# An antibody Fv against ribosomal protein uL22

The target is large ribosomal subunit protein uL22 from Fokinia, or possibly one domain of it: MQNKIAVAKSAPIKTSAFKASLVLSLVRGLDVHAALLQLQFSRKKIAYDVHKLVRSAIANAEHNCNMDVDRLYISKILVNHAFYLKRFMPRAKGRANRIMKPFSRICLELSERQI

The starting binder is an antibody Fv with these heavy and light chains: VH: EVQLVQSGAEVKKPGSSVKVSCKASGYDLSFRRTHWVRQAPGQGLEWIGYIRIYTGAKKYAQKFQGRVTLTSDKSTSTAYMELSSLRSEDTAVYYCARVRSGELGFGVWGQGTTVTVSS VL: DIQMTQSPSSLSASVGDRVTITCRASEHIEGYFSWYQQKPGKVPKLLIYNAKYLAEGVPSRFSGSGSGTDFTLTISSLQPEDVATYYCQHGSDYPYTFGQGTRLEIK

Computed backbone of the complex, before any changes:
């Protein structure tokens, strides 16, 4: 018996890895339907992006991996730094004009529950 | 929380077809498989197949392959089961059912649709 | 296909009796096994999922056990409202199949 997993990765999201990790902790290990409910009622902006990623992963699991969507749970979810967006003031040499806006990428894996 | 509402009873002649609807309510119903199960009078339960409303992903029991067609309308969250070439032994109550969150058996059932096939 | 065979087909018992219904699968069952209660004129109701866990709202007098091919539903102290037909069901592989049912009556 092979352990099937379905993977989904997000586009870069404007957030720090730390702020994103707080939202990810809400759903790590949950049944995907419970996770979607948690994310729908979260007040954090990135919860919308995570919600979309979970839905994409469910579609991938069913369509490409032939997994049972009623048995899916988030077996792994993590965030990594993607890049910084650097801002520069071209006409003035002011203090602290280099603003680094972090972007992060979220990766999740769905697995089927084993009982 | 989650409800499945089915279409009304049908009386059909042998050789015709019947199409039963199952409308789902609630937030996460589009992500669950909608299963079809029937029960002939005085008999037990028989699984027909499933469909996932949003994707159209489906599977049929071999016994019904070729006679059953499962379809869906994602805009109304409705699953449809069509059974063709009806025979008297297809007389049954037809249920739709789903897994309830956290419980990995059929925790949600429609009210049933009685289909009577009479000559 | 996996066949589910229940025993007995029917039984009568007195209020307060311990009732045991068995279900045997024709092959080893991995994962999803359930028990349902169906009262006359009503839709089936999930009692037990994953062989041993009570569904929401099910009285604690119901319990399930077993693994592999042999499964048991137990009612520790029969009550008048437990008159029903009971079905086992596997959901490990398609097609899902149900047992033929066990009709339970009060003496």

Numbering runs sequentially along each chain, and binder residues are marked heavy or light. None of these binders has been made or tested, so every structure and binding effect is a prediction.

On the target, the site includes helical residues His33, Leu36, Leu37, Gln40, Phe41, Arg55, Ile58, Ala59, Glu62 and His63. Loops contribute Asp68, Val69, Asp70, Arg71 and Ile115. The starting design is our first running best.

## Around target Asp70 and Arg71

Problem 1. Does heavy Asp28Thr/light Tyr32Leu give better predicted affinity than the running best has?

Solution. No, predicted affinity is poorer, and we keep the starting design. Heavy Asp28 has no steady contact, whereas light Tyr32, in CDR1, packs against target Arg71 and hydrogen-bonds to the backbone of target Arg113. Leucine cannot make that bond, which may matter, but the variant has no reliable pose and the two mutations cannot be separated.

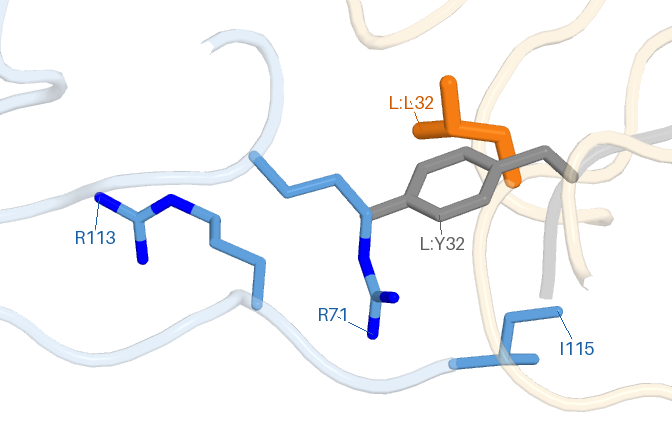
Light Tyr32Leu near target Arg71, Arg113 and Ile115, with the old side chain gray, the new one orange and target residues blue. In every panel, a dashed line is a polar contact in that particular model; a bond that most other predictions lack is treated as absent in the text.

Problem 2. Which way does predicted affinity move with heavy Val99Lys?

Solution. Sharply downward, so the mutation is dropped. Heavy Val99, in CDR3, packs against target Asp70. A lysine beside an aspartate sounds attractive, yet the variant cannot be placed with confidence. Perhaps the space suits a compact side chain and cannot hold a long, charged one.

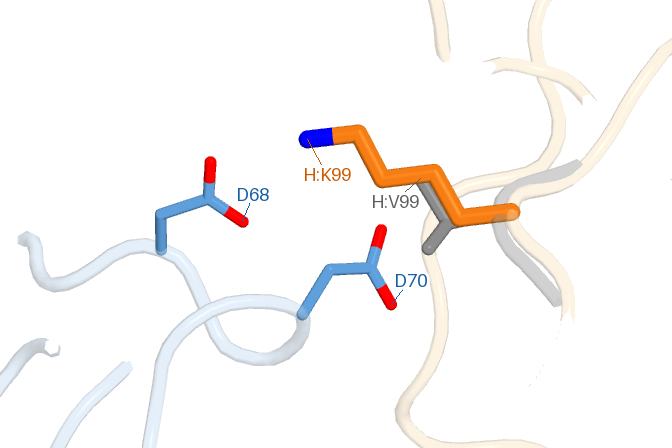
Heavy Val99Lys, laid onto the earlier design's pose, with target Asp68 and Asp70.

Problem 3. What happens to modelled affinity when we introduce heavy Arg32Gln/light Tyr32His?

Solution. It falls steeply, and we keep neither. Heavy Arg32, in CDR1, forms salt bridges with target Asp31 and Asp70 and rests against His33. Glutamine removes that charge, while histidine shortens the light-chain ring lying on target Arg71. With no dependable pose, we cannot say whether one mutation or the combination is responsible.

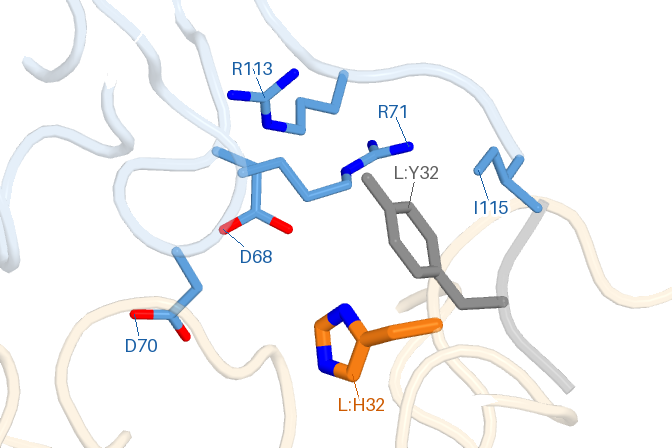
Light Tyr32His with target Asp68, Asp70, Arg71, Arg113 and Ile115.

## Heavy CDR1 and the neighbouring loops

Problem 4. Could you say whether heavy Tyr27Asp/Asp28Glu is expected to favour binding?

Solution. It is predicted to be neutral, and the running best stands. Heavy Tyr27 packs on target Gln40 and hydrogen-bonds to it, whereas aspartate only grazes target His33. Heavy position 28 still lacks a steady partner, and heavy Arg32 gains a hydrogen bond to the backbone of target Asp70. The Gln40 contact appears dispensable.

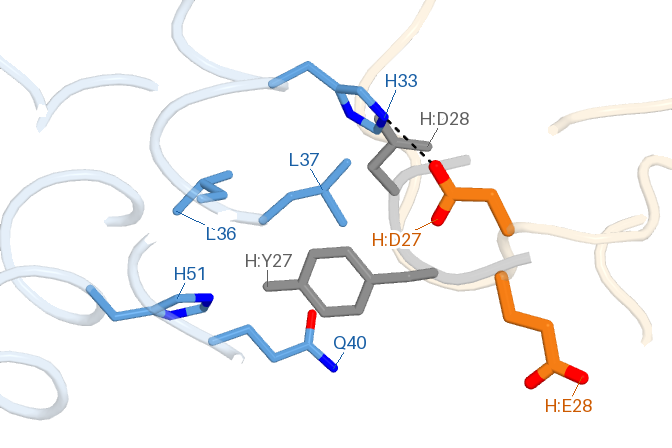
Heavy Tyr27Asp/Asp28Glu with target His33, Leu36, Leu37 and Gln40.

Problem 5. Does heavy Asp28Phe/light Ser92Asp improve on the computed affinity of the running best?

Solution. No, it is far poorer, and both are discarded. Heavy Asp28 has no lasting contact, and light Ser92, in CDR3, only brushes target Arg71. A bulky ring or an added charge might be hard to accommodate, but no trustworthy pose emerges and the old contacts do not explain the loss.

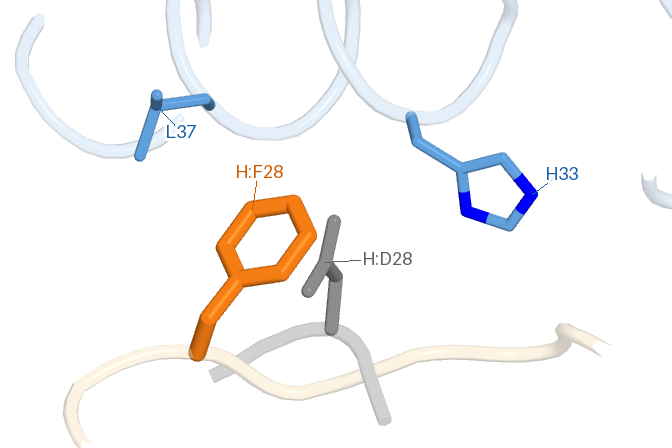
Heavy Asp28Phe, laid onto the earlier design's pose, with target His33 and Leu37.

Problem 6. In which direction does heavy Phe31Thr/light Tyr32Gln take predicted affinity?

Solution. Nowhere much, so the running best stays. Heavy Phe31 packs on target Leu36 and Arg55; threonine instead hydrogen-bonds to target His33. Light Gln32 gives up the tyrosine's contacts and just skims target Ile115, and heavy Tyr27 leaves Gln40. Meanwhile heavy Leu104 gains packing on target Arg71 and Arg113, and light Tyr96 hydrogen-bonds to target Asp68. These gains plausibly offset the losses.

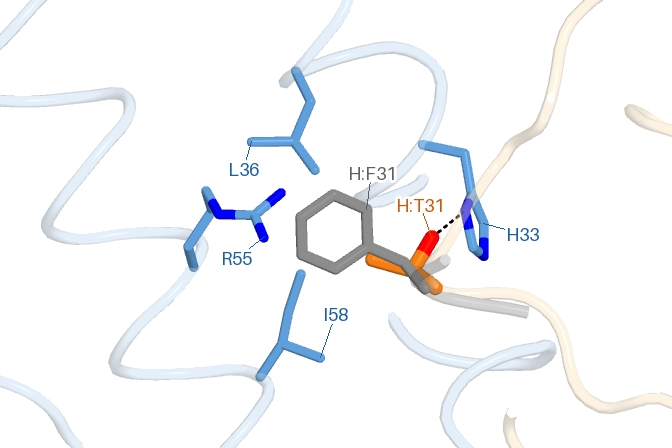
Heavy Phe31Thr with target His33, Leu36, Arg55 and Ile58.

Problem 7. What becomes of expected affinity with heavy Tyr27Thr/Arg52Lys?

Solution. It falls a long way, and the pair is set aside. Heavy Arg52, in CDR2, packs on target Glu62 and Val69 and forms a salt bridge with Glu62. Lysine keeps the charge but changes the shape. Since trial 4 tolerates losing heavy Tyr27, we might suspect the lysine, though neither mutation is isolated and the pose is uncertain.

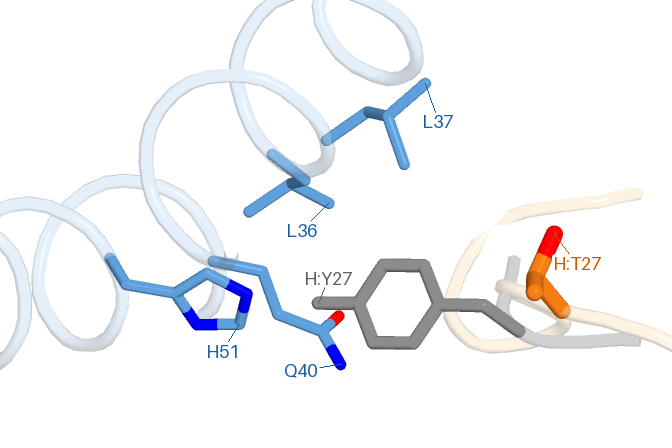
Heavy Tyr27Thr, laid onto the earlier design's pose, with target Leu36, Leu37 and Gln40.

Problem 8. Would you call heavy Tyr27Leu/Arg32Tyr favourable for predicted binding?

Solution. It is neither favourable nor harmful, and is not carried forward. Heavy Leu27 still packs on target Gln40, without the hydrogen bond. Heavy Tyr32 stays against target His33 but loses both salt bridges. Elsewhere, heavy His35 gains a hydrogen bond to target Asp70, and heavy Leu104 packs on Arg113. A positive charge at heavy 32 thus seems optional, perhaps because Asp70 finds another partner.

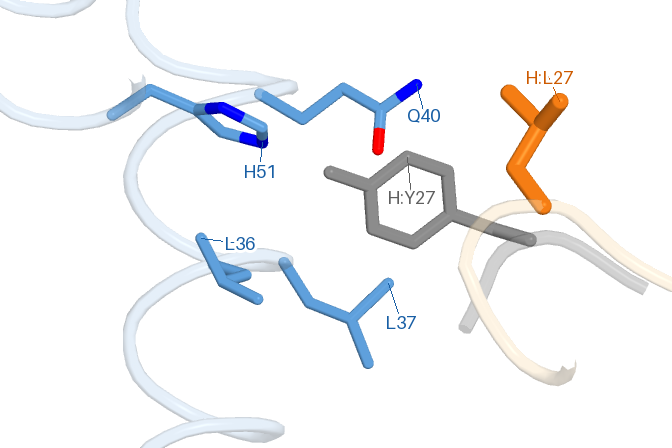
Heavy Tyr27Leu with target Leu36, Leu37 and Gln40.

## Target Asp68 and the patch around Leu37

Problem 9. Does light Tyr96Asp give better modelled affinity than the running best?

Solution. No, much poorer, and the tyrosine stays. Light Tyr96, in CDR3, makes only glancing contact with target Asp68. The variant has no convincing pose, but a carboxylate there would plausibly repel that aspartate. Losing the ring may also disturb the binder's own packing.

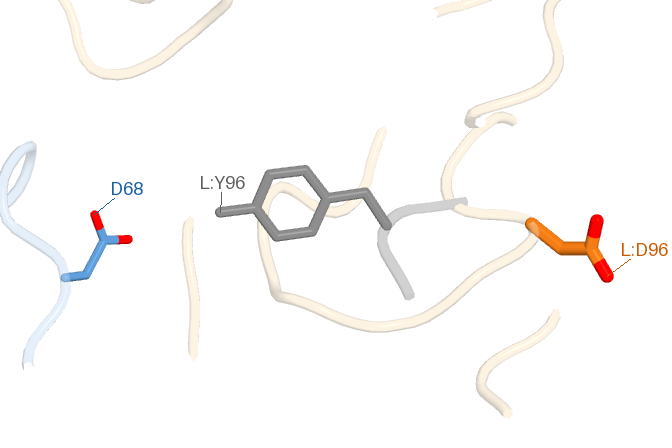
Light Tyr96Asp, laid onto the earlier design's pose, with target Asp68.

Problem 10. Where does predicted affinity go with heavy Tyr27Trp/light Tyr94Met?

Solution. It stays about level, and we adopt neither. Tryptophan trades the hydrogen bond to target Gln40 for broader packing on Leu37, Gln40 and Phe41. Light Met94 loses the tyrosine's faint touch on target Asp68, and heavy Arg32 gains packing on Asp70. A large ring suits the greasy patch, but more contact brings no net predicted gain here.

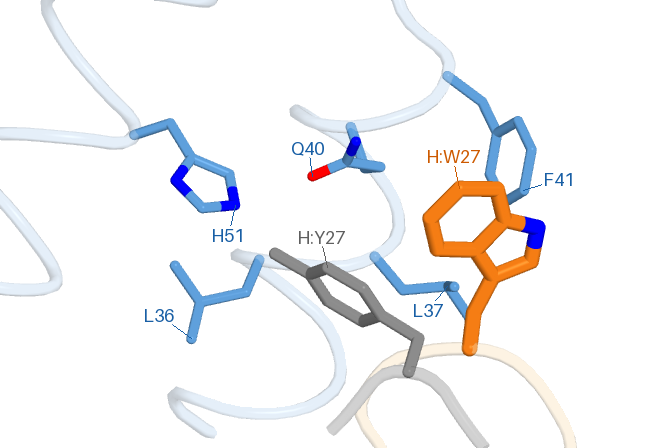
Heavy Tyr27Trp with target Leu36, Leu37, Gln40 and Phe41.

Problem 11. What happens to computed affinity when heavy Arg33Lys is introduced?

Solution. It rises, giving a new running best. Heavy Arg33, in CDR1, forms a salt bridge with target Asp68, packs on Asp68 and Val69, and hydrogen-bonds to the Met67 backbone. Lysine keeps the salt bridge, packs on Val69 and Asp70, and exchanges the Met67 bond for a backbone hydrogen bond with Asp70. Heavy Leu104 gains packing on target Arg71, while heavy Tyr27 stops packing on Gln40. The slimmer cation apparently fits this acidic loop better.

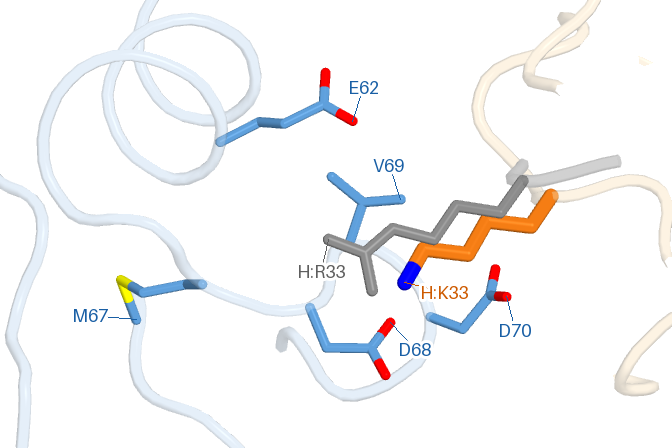
Heavy Arg33Lys with target Met67, Asp68, Val69 and Asp70.

Problem 12. Is heavy Tyr27His expected to be a favourable change for binding?

Solution. It comes out neutral, so we keep tyrosine. In the running best, heavy Tyr27 packs on target Leu37 and Phe41, and the smaller histidine retains only Phe41. This single mutation supports the view that heavy 27 is permissive.

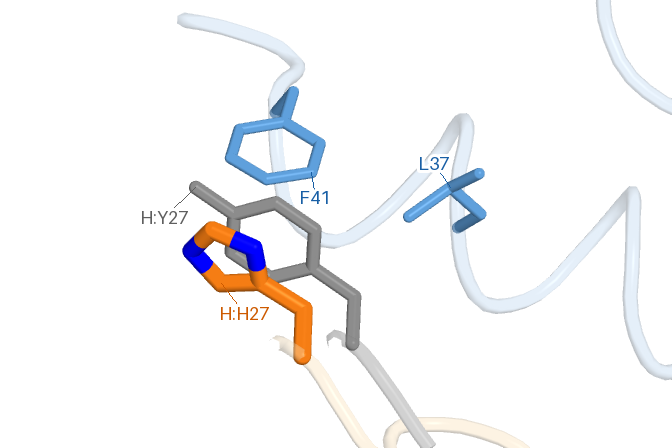
Heavy Tyr27His with target Leu37 and Phe41.

## The heavy loops along the target's helices

Problem 13. Does heavy Arg52Thr/Ala57Val beat the running best in predicted affinity?

Solution. Yes, by a wide margin, and the variant takes its place. Heavy Thr52 replaces the salt bridge to target Glu62 with a hydrogen bond, still packing there but leaving Val69. Heavy Ala57 hardly reaches Glu62, whereas valine packs on both Glu62 and His63. Heavy Thr55 gains packing on target Ala59, a hydrogen bond to Glu62 and a backbone hydrogen bond with His63. Light Tyr32 and Gly91 lose hydrogen bonds to target Arg113 and Arg71, respectively. Short, branched side chains seem to let CDR2 settle against the helix, though the credit belongs to the pair.

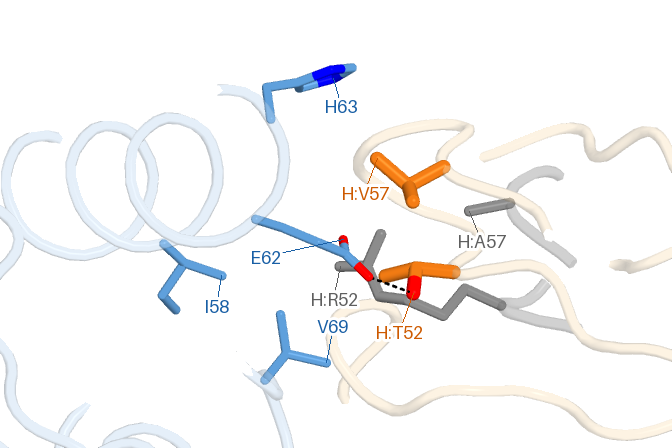
Heavy Arg52Thr/Ala57Val with target Ile58, Glu62, His63 and Val69.

Problem 14. Which way does modelled affinity shift with heavy Asp28Thr/Leu104Phe?

Solution. It stays put, as does the running best. Heavy Thr28 only grazes target His33, and in CDR3 heavy Phe104 packs on target Arg71 as leucine does. Heavy Phe31 gains a backbone hydrogen bond with His33 but loses packing on target Ile58, which looks like an even trade.

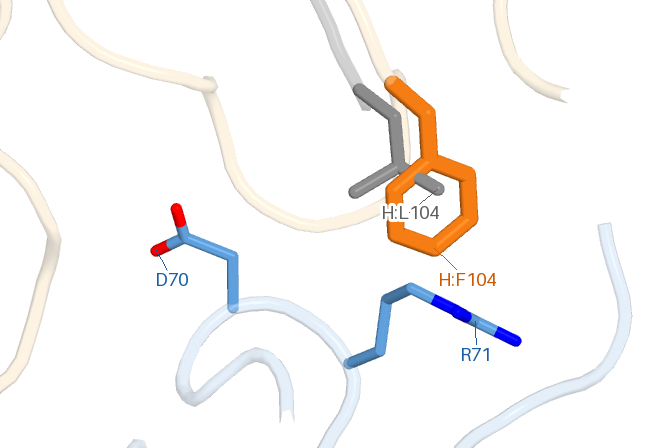
Heavy Leu104Phe with target Asp70 and Arg71.

Problem 15. What does heavy Thr52Asn/Val57Lys do to expected affinity?

Solution. Affinity falls in the prediction, and both are rejected. Heavy Asn52 still packs on and hydrogen-bonds to target Glu62, and heavy Lys57 still packs on Glu62 and His63, forming no salt bridge. Light Gly91 regains its bond to target Arg71. However, heavy Thr55 loses its backbone bond with His63, and heavy Phe31 loses Ile58, suggesting a looser fit along the helix.

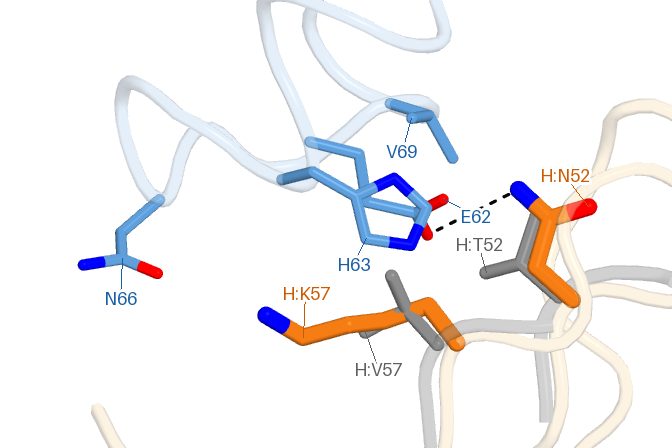
Heavy Thr52Asn/Val57Lys with target Glu62, His63, Asn66 and Val69.

Problem 16. Can you say whether heavy Phe31Val/Thr55Val favours binding in the model?

Solution. It is strongly unfavourable, so we keep neither. Heavy Val31 packs on target His33 and Ile58 but loses the ring's contacts with Leu36 and Arg55. Heavy Val55 packs on target Ala59 and His63, but the hydrogen bonds to Glu62 and His63 disappear. Valine is threonine's shape without the hydroxyl, and trial 6 tolerates a small residue at heavy 31, so the lost bonds are a reasonable, unproven suspect.

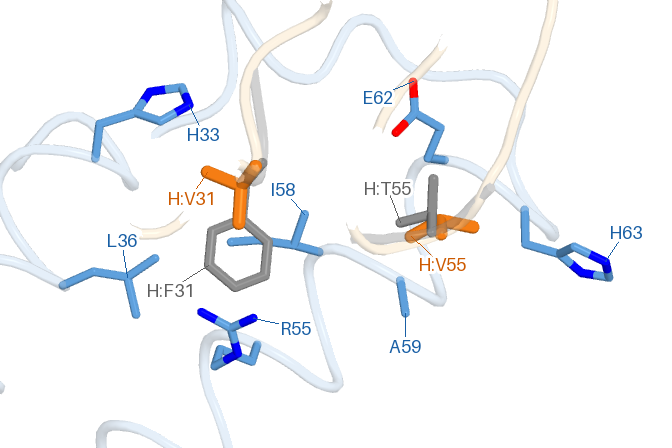
Heavy Phe31Val/Thr55Val with target His33, Leu36, Arg55, Ile58, Ala59, Glu62 and His63.

Problem 17. Does heavy Asp28Thr/Leu29Val give better predicted affinity than the running best?

Solution. Yes, and both are carried forward. Heavy Thr28 packs on target Leu36 and Leu37, where aspartate has no steady contact, while heavy Val29 gives up leucine's contact with Leu36. Heavy Phe31 gains a backbone hydrogen bond with target His33, and heavy Tyr27 loses its bond to Gln40. Heavy Asp28Thr brings no gain with its partners in trials 1 and 14, so the smaller neighbour may be what lets it reach the leucines.

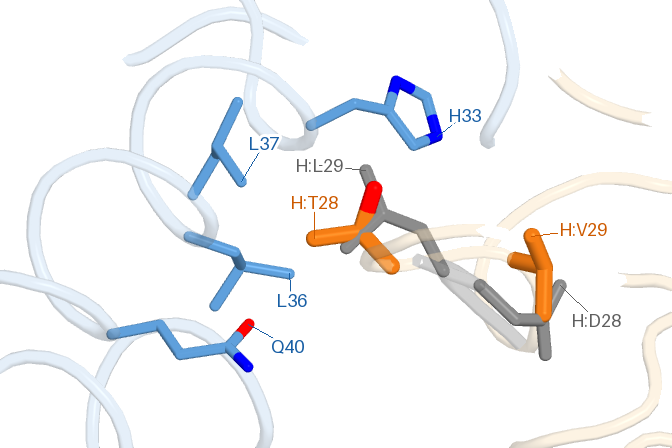
Heavy Asp28Thr/Leu29Val with target His33, Leu36, Leu37 and Gln40.

## The interface as a whole

The best design overall carries heavy Asp28Thr/Leu29Val/Arg33Lys/Arg52Thr/Ala57Val. It has a confidently modelled interface and far better predicted affinity than the start.

Its sequences are: VH: EVQLVQSGAEVKKPGSSVKVSCKASGYTVSFRKTHWVRQAPGQGLEWIGYITIYTGVKKYAQKFQGRVTLTSDKSTSTAYMELSSLRSEDTAVYYCARVRSGELGFGVWGQGTTVTVSS VL: DIQMTQSPSSLSASVGDRVTITCRASEHIEGYFSWYQQKPGKVPKLLIYNAKYLAEGVPSRFSGSGSGTDFTLTISSLQPEDVATYYCQHGSDYPYTFGQGTRLEIK

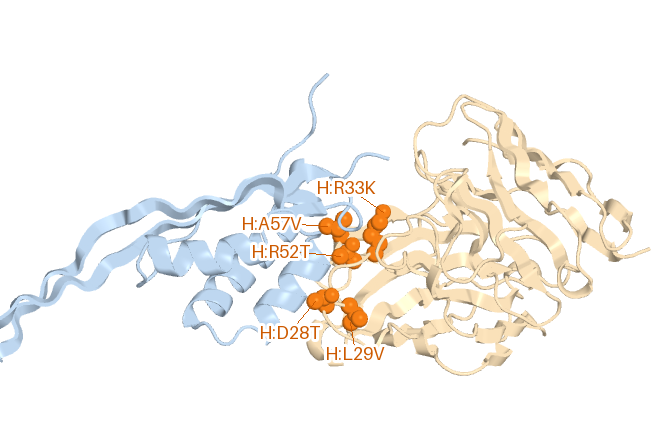
The whole final complex, with the target pale blue, the binder pale orange and side chains that differ from the start as orange spheres.

What does this target want? Along its helix from Ala59 to His63, the predictions favour compact side chains: threonines at heavy 52 and 55 hydrogen-bonding to Glu62, and valine at heavy 57 for packing. At its acidic loop, they favour heavy Lys33 paired with Asp68 and a small heavy Val99 against Asp70. Heavy Arg32 also pairs with Asp70, and light Tyr32 covers Arg71 and Ile115, though each is replaceable in some combinations.

On the surface around target Leu36, they favour heavy Thr28 together with Val29. Heavy Phe31 spans target Leu36, Arg55 and Ile58, with heavy Tyr54 also on Arg55, while heavy 27 accepts varied side chains.

The predictions argue most clearly against lysine at heavy 99 and aspartate at light 96. With less certainty, because these come from paired mutations, they discourage lysine at heavy 52 or 57 and removing the hydroxyl at heavy 55. Even beside an acidic residue, they favour a close fit over simply adding positive charge.